User: The target is an ASCH domain-containing protein from the Patescibacteria group: MTKTHTVSIREVDRKFFKAIKDGTKITETRAATEKYRAIKEGDILDFVCGKDHVQKKVVGVKLFRTVEEMAGELGIKQIMPFVNSLEEMKQIYYSFPNYKEKIEEFGLVVFELE

The starting antibody Fv, numbered sequentially along each chain, is: VH: EVKLEESGGGLVQPGGSMKLSCAASGFDSDAMDSDWVRQSPEKGLEWVAEIEDEDDDYAIHYAESVKGRFTVSRDDSKSSVYLQMNSLRAEDTGIYYCSGDSYTYWGQGTLVTVSA VL: QVVLTQSPGIMSASPGEKVTITCSASSSIYNIYWFQQKPGTSPKLWIYSTSNLASGVPARFRGSGSGTSYSLTISRMEAEDAATYYCQQTMSSPKTFGGGTKLEIK

The two are predicted to dock like this:
Amino acid sequence: MTKTHTVSIREVDRKFFKAIKDGTKITETRAATEKYRAIKEGDILDFVCGKDHVQKKVVGVKLFRTVEEMAGELGIKQIMPFVNSLEEMKQIYYSFPNYKEKIEEFGLVVFELE
Amino acid sequence: EVKLEESGGGLVQPGGSMKLSCAASGFDSDAMDSDWVRQSPEKGLEWVAEIEDEDDDYAIHYAESVKGRFTVSRDDSKSSVYLQMNSLRAEDTGIYYCSGDSYTYWGQGTLVTVSA
Amino acid sequence: QVVLTQSPGIMSASPGEKVTITCSASSSIYNIYWFQQKPGTSPKLWIYSTSNLASGVPARFRGSGSGTSYSLTISRMEAEDAATYYCQQTMSSPKTFGGGTKLEIK
């Protein structure tokens, strides 16, 4: 059974929401908490920024233990097109509340979108 | 446009109880985390409590100074967050703000005065 | 808990003057938020994630820092920049604010 999952994006991160909407950002990365580990290929992600929504189908799911492993495997630009270094990428992820601890405990999941 | 509005403040005696409300509009409430922040001349800005959104399983955290006395809750059908304050003390006096979406939006604040 | 110490507590600057406000953390953190507050109003998110300006914030503002040392800089003071500025860390619980820096126009 195909499920739809809400994925929230902060207003300050609206540029990433727009990139998902226009198709230039084709992956989404989250700490691999129980909610996000349950999301499977074929499911729908409903991205929400303010009142705005965009739905994308999950066409791939990849798990990583660390930001370093993920960036090494996928490349920084595939994950974050506007970012040029691993340190900058880590600063962005660790800007989310409690996210350094969540990533250390759960790792990361990457969803490939269409 | 997103708007937050606090209500429920006023004068209360030490040991009393009070419930604050924060009503949100212009935002999907299931997608917005919320924090309570208070301000007094003595302590400046002080974080009080948070309730996270669905992405973080609605996790709740409290400042040590209010743990066991304050309870935060949310009612998404009303786009509202609440702060139940019990066993109030003089040092709880201040302006209480609700803030949302990682501090992007702030209400105007509601004054709580705890005085005998 | 992480204690944030702002310096100075109060300062004055003339129009056009460069202003620097500092925020020191008692232990290492990854980034900081800054808020501007004027009398009788709510705090406003001013800088998030150390160096990113919130919407509507003038380009003369800059945030920087890492580890235990962070700063907010105004390249050229304007009268409208007179306000109290607070730093905040949200990385570890409990979330904590600095004591504020009151910036006055000369």

Model: All structures and binding effects discussed here are predictions, not measurements.

User: After heavy-chain Gly26Val, Ala31Gly and Tyr105Trp, how well does this antibody bind?

Model: Probably far less well. In the parent, Gly26 grazes target Lys51, while Ala31 and Tyr105 rest against target Val48 and Glu11, respectively. The variant cannot be placed reliably, so the cause is unclear.

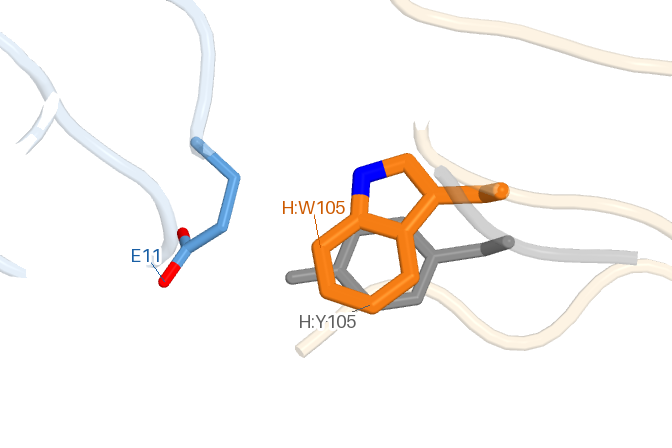
Heavy-chain Tyr105Trp beside target Glu11, with the old side chain gray, the new one orange and the target blue. Each close-up shows one of several predicted models, with close polar atoms joined by dashes; the text goes by what most predictions agree on, which may be fewer bonds.

User: Say we introduce heavy-chain Met32Tyr with light-chain Thr90Ile and Met91Leu. Gain, loss, or no real change?

Model: A predicted gain, making this the parent. Both light-chain positions previously only brush the target. Now Ile90 packs against target Ser95 and Pro97 and shares a backbone hydrogen bond with Asn98, while Leu91 meets target Lys100. Tyr32 has no steady contact here. Closer nonpolar packing plausibly helps, though no substitution is isolated.

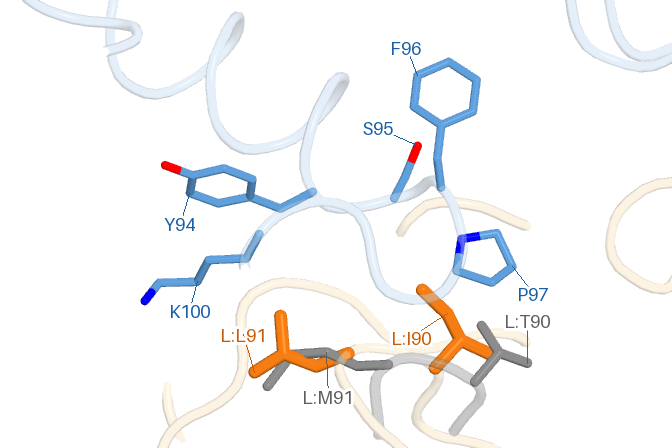
Light-chain Thr90Ile and Met91Leu with target Ser95, Pro97 and Lys100.

User: Which way do light-chain Asn31Pro and Thr50Leu shift affinity?

Model: Likely downward, so the parent stays. Its Asn31 hydrogen-bonds to target Gln91 and touches Ser95, while its Thr50 hardly reaches the target. Proline lacks asparagine's hydrogen-bonding amide, a possible cause, but the variant's placement is uncertain.

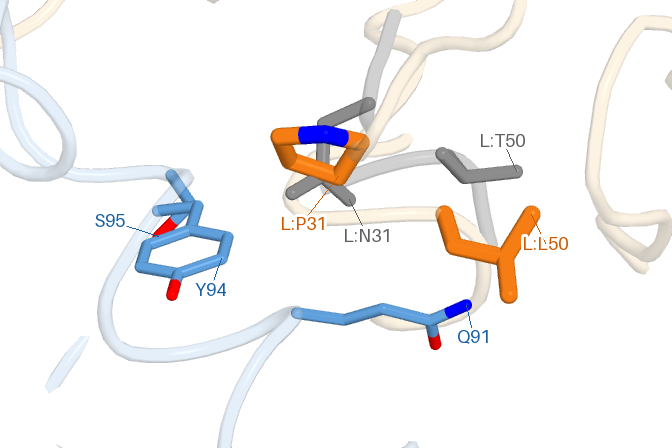
Light-chain Asn31Pro and Thr50Leu with target Gln91, Tyr94 and Ser95.

User: With heavy-chain Ala31Leu and Ser102Thr, is binding tightened or loosened?

Model: Tightened, the prediction suggests, and both carry forward. Thr102 keeps serine's packing against target Arg10 and Pro97 and adds a hydrogen bond to Arg10. Position 31 loses a faint contact with target Ser8. Threonine's methyl may help orient its hydroxyl, but either substitution could contribute.

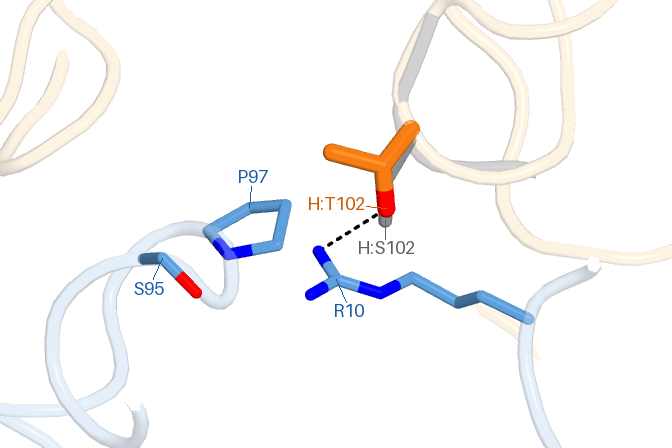
Heavy-chain Ser102Thr with target Arg10, Ser95 and Pro97.

User: How well does it bind after heavy-chain Asp28Tyr and Tyr105Ile?

Model: Probably far less well. Asp28 lies against target Lys51 and hydrogen-bonds to His53, while Tyr105 skims target Glu11. Neither replacement holds a contact, and light-chain Lys95 loses its bond to target Asn98. A small acid may suit the lysine and histidine better than a bulky ring.

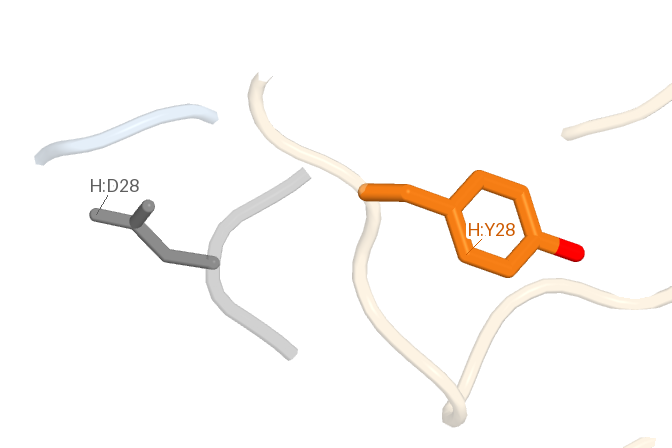
Heavy-chain Asp28Tyr, with the parent laid onto the variant's pose and no target residue close enough to draw.

User: Suppose we combine heavy-chain Thr102Ile and light-chain Ile90Thr. Gain, loss, or neither?

Model: A large predicted loss, with no dependable bound structure. Position 102 gives up the hydroxyl that can bond to target Arg10, and position 90 loses the isoleucine lying against target Pro97. Either could matter.

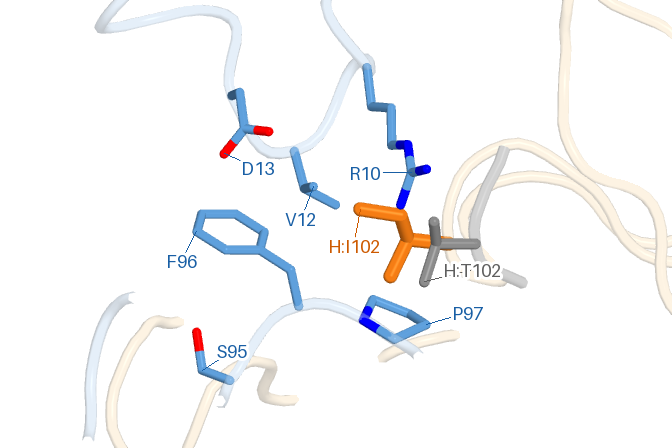
Heavy-chain Thr102Ile with target Arg10, Val12, Asp13 and Pro97.

User: Predict how heavy-chain Glu54Gln, Asp56Glu and Asp101Arg shift affinity.

Model: Likely sharply downward. In the parent, Glu54 touches target Lys35, Asp56 forms a salt bridge with target Lys102, and Asp101 sits against target Arg10 while bonding to the Glu11 backbone. An arginine facing Arg10 could be repelled, but there is no trustworthy pose to confirm that.

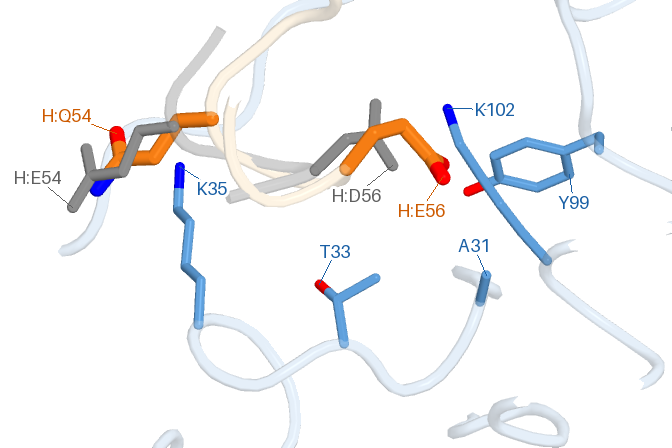
Heavy-chain Glu54Gln and Asp56Glu, laid onto the parent's pose, with target Thr33, Lys35 and Lys102.

User: Do heavy-chain Asp28Ile and Asp101Tyr tighten or loosen binding?

Model: They are expected to loosen it greatly. The parent's two aspartates hydrogen-bond to target His53 and the Glu11 backbone, and each lies beside a basic residue. Losing either acid could hurt, though the variant's contacts cannot be established.

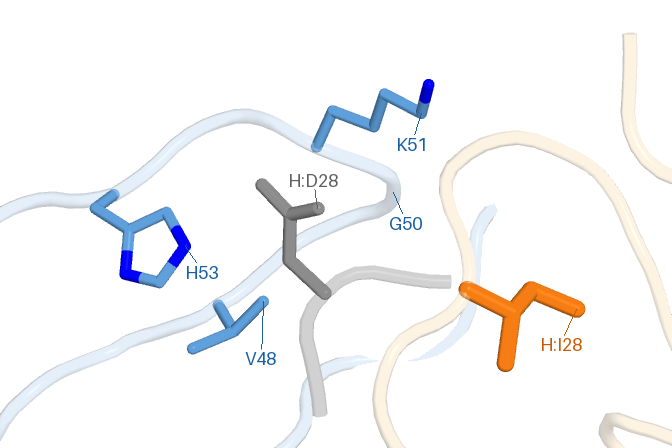
Heavy-chain Asp28Ile, laid onto the parent's pose, with target Lys51 and His53.

User: After heavy-chain Thr104Leu alone, how well does it bind?

Model: Probably better, and this becomes the parent. Threonine scarcely reaches target Glu11 and Val12, whereas leucine packs against both. Its longer nonpolar side chain plausibly covers the valine and the glutamate's carbon stem. Elsewhere, light-chain Tyr30 gains a hydrogen bond to target Gln91, and heavy-chain Asp28 stops packing against target Lys51.

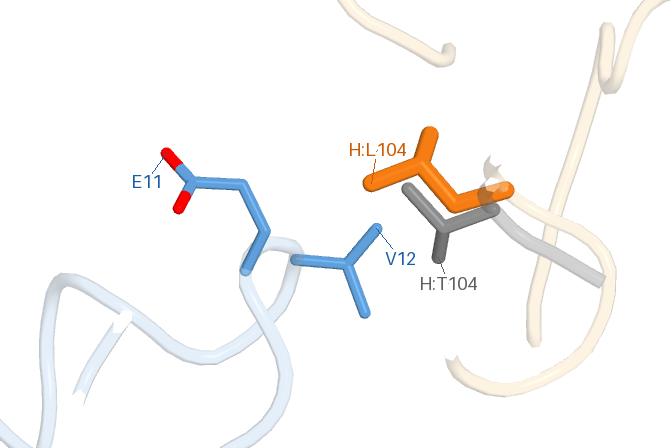
Heavy-chain Thr104Leu with target Glu11 and Val12.

User: Say we make heavy-chain Tyr32Leu, Asp55Tyr and Leu104Pro. Gain, loss, or no real change?

Model: A large computed loss. In this parent, Tyr32 rests on target Ser8 and bonds to the Ile9 and Gly50 backbones; leucine does neither. Tyr55 gains contact with target His5 but forfeits salt bridges to Arg30 and Lys35. Pro104 loses target Val12. All three may share the blame.

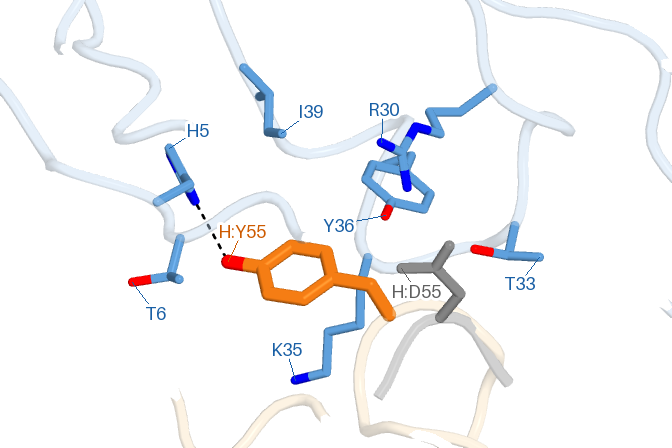
Heavy-chain Asp55Tyr with target His5, Arg30, Lys35 and Tyr36.

User: Which way does affinity move with heavy-chain Tyr32Leu plus light-chain Tyr33Glu and Ser92Pro?

Model: Likely far downward. Tyr32's contacts vanish again, along with Tyr33's hydrogen bonds to target Arg10 and Ser95 and Ser92's faint contacts with target Asn98 and Glu101. Both variants containing Tyr32Leu fare badly, which suggests, without proving, that this tyrosine matters.

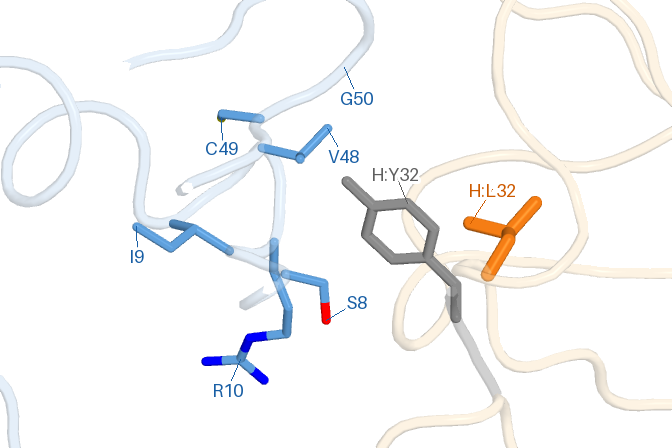
Heavy-chain Tyr32Leu with target Ser8, Ile9, Val48 and Gly50.

User: With heavy-chain Asp55Asn, is binding tightened or loosened?

Model: Neither, by the prediction, so Asp55 stays. Aspartate forms salt bridges with target Arg30 and Lys35 and bonds to Thr33 and Tyr36. Asparagine instead hydrogen-bonds to target Ser8 and Lys35. The charge seems dispensable, perhaps because the new bonds compensate.

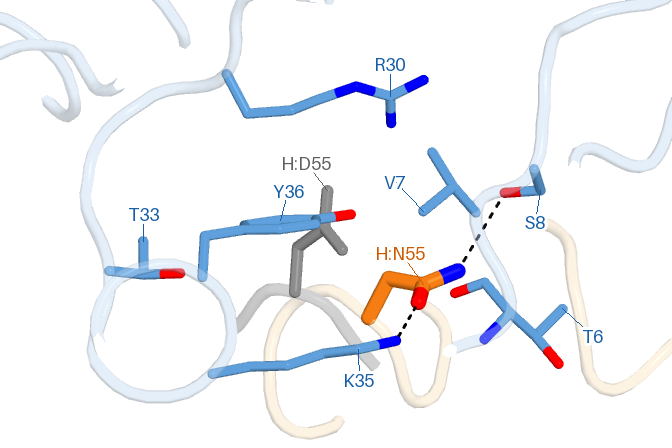
Heavy-chain Asp55Asn with target Ser8, Arg30, Lys35 and Tyr36.

User: How well does it bind after heavy-chain Asp56Leu and Asp57Tyr plus light-chain Thr50Val?

Model: Probably less well. Leu56 packs against target Thr33, Lys102 and Phe106, Tyr57 replaces a like-charge encounter with target Glu34 with packing, and Val50 settles against target Gln91. However, Asp56's salt bridge to target Lys102 disappears, which may outweigh all that added contact.

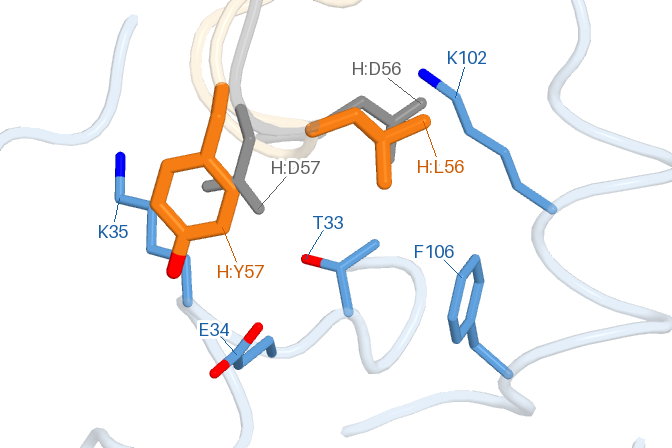
Heavy-chain Asp56Leu and Asp57Tyr with target Glu34, Lys102 and Phe106.

User: Take heavy-chain Asp101Tyr alone. Gain, loss, or neither?

Model: A large predicted loss, with no convincing pose. Aspartate sits against target Arg10 and bonds to the Glu11 backbone. A compact acid probably suits this spot, consistent with the earlier combinations carrying arginine or tyrosine here.

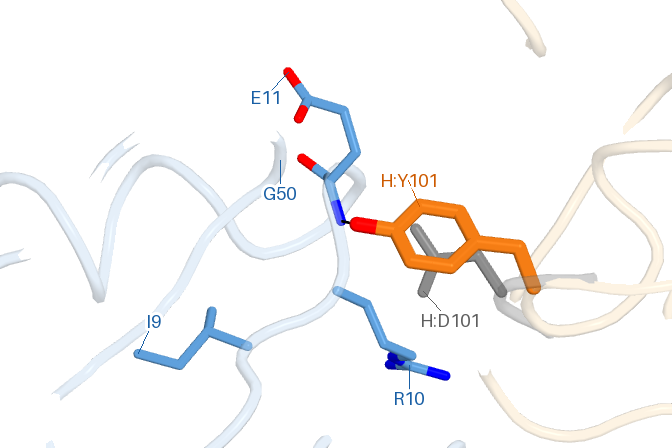
Heavy-chain Asp101Tyr with target Ile9, Arg10, Glu11 and Gly50.

User: Predict the affinity shift from heavy-chain Glu54Leu and light-chain Tyr33Trp.

Model: Affinity likely rises, and both are kept. Leu54 loses glutamate's salt bridge and only grazes target Lys35. Trp33 trades hydrogen bonds to target Arg10 and Ser95 for packing against Ser95. The broader ring may bury more surface, but the contacts do not readily explain the gain.

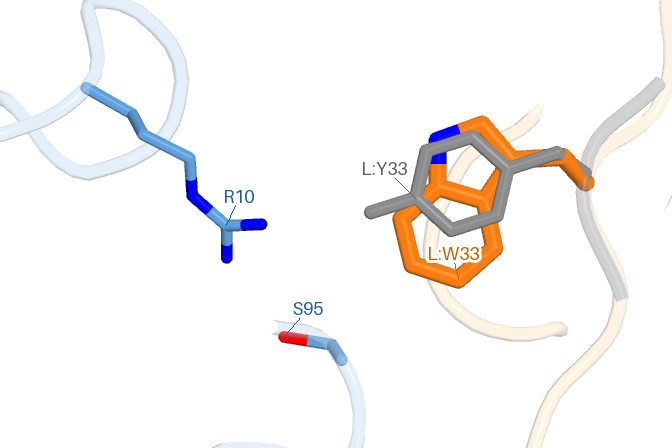
Light-chain Tyr33Trp with target Arg10 and Ser95.

User: Does light-chain Lys95Phe tighten or loosen binding?

Model: It tightens modelled binding and joins the parent. Lysine's hydrogen bond to target Asn98 gives way to packing against Pro97 and Asn98. Aromatic rings pair well with proline, and removing a charge may lower the cost of shedding water.

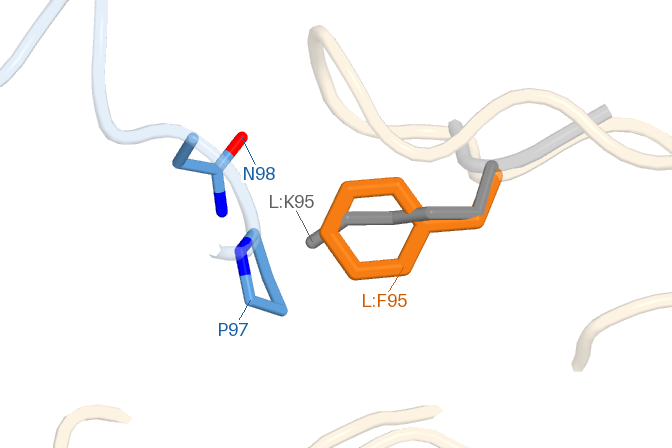
Light-chain Lys95Phe with target Pro97 and Asn98.

User: After light-chain Ser49Arg, how well does it bind?

Model: Probably about as well as before, so serine stays. Where serine just brushes target Ser95, arginine bonds to it, touches Ile92 and forms a salt bridge with Asp13. It also approaches target Arg10, and that repulsion may cancel the benefit.

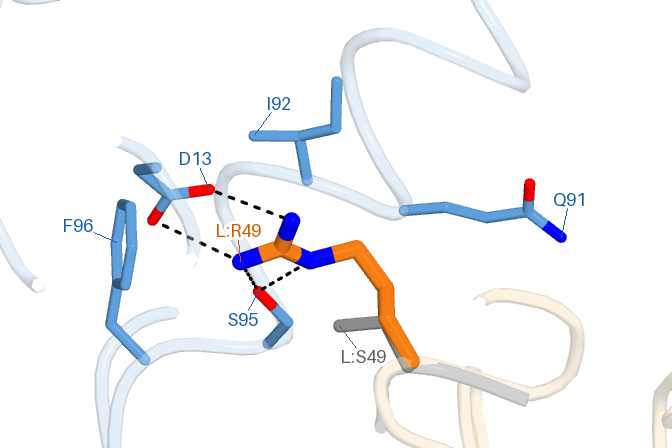
Light-chain Ser49Arg with target Asp13, Ile92 and Ser95.

User: Say we add heavy-chain Glu50Asn and Asp55Phe. Gain, loss, or no real change?

Model: No real change is predicted, and the parent stands. Heavy-chain positions 50 and 52 lose hydrogen bonds to target Asn98. Phe55 gives up aspartate's salt bridges but packs against target Val7, Lys35 and Tyr36, while heavy-chain Asp57 pairs with that lysine. The exchanges apparently balance.

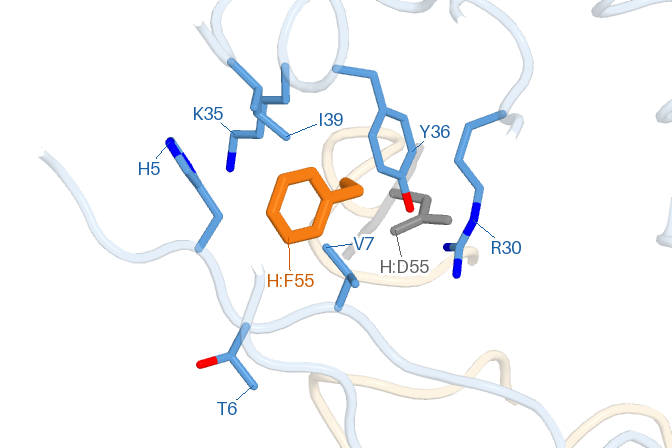
Heavy-chain Asp55Phe with target Val7, Arg30, Lys35 and Tyr36.

User: Which design is best overall?

Model: The parent established by light-chain Lys95Phe, with a confidently modelled interface and far better predicted binding than the start. It carries heavy-chain Ala31Leu, Met32Tyr, Glu54Leu, Ser102Thr and Thr104Leu, and light-chain Tyr33Trp, Thr90Ile, Met91Leu and Lys95Phe.

Its sequence is: VH: EVKLEESGGGLVQPGGSMKLSCAASGFDSDLYDSDWVRQSPEKGLEWVAEIEDLDDDYAIHYAESVKGRFTVSRDDSKSSVYLQMNSLRAEDTGIYYCSGDTYLYWGQGTLVTVSA VL: QVVLTQSPGIMSASPGEKVTITCSASSSIYNIWWFQQKPGTSPKLWIYSTSNLASGVPARFRGSGSGTSYSLTISRMEAEDAATYYCQQILSSPFTFGGGTKLEIK

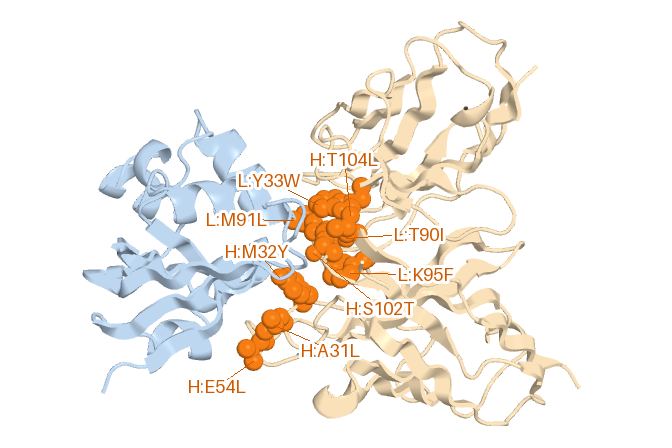
The final complex, with the target pale blue, the binder pale orange and side chains that differ from the start as orange spheres.

User: What does this target want from a binder?

Model: The predictions favor nonpolar packing along target Ser95 to Lys100, supplied by light-chain Trp33, Ile90, Leu91 and Phe95, with backbone hydrogen bonds to target Asn98. They also favor heavy-chain Leu104 against target Glu11 and Val12. Of these, only Phe95 and Leu104 are supported by single substitutions.

Among polar contacts, the clearest preference is for heavy-chain Asp101 beside target Arg10. Combined substitutions also support heavy-chain Asp56 at target Lys102, Tyr32 against the target backbone, the small hydroxyl-bearing Thr102, and probably Asp28. Heavy-chain position 55 is more forgiving, accepting asparagine or, alongside Glu50Asn, phenylalanine.

The predictions argue against bulky residues at heavy-chain 101 and, more tentatively, against trading the Asp56 salt bridge for packing or putting proline in the contacting loops. Adding positive charge near target Arg10 brings no predicted benefit.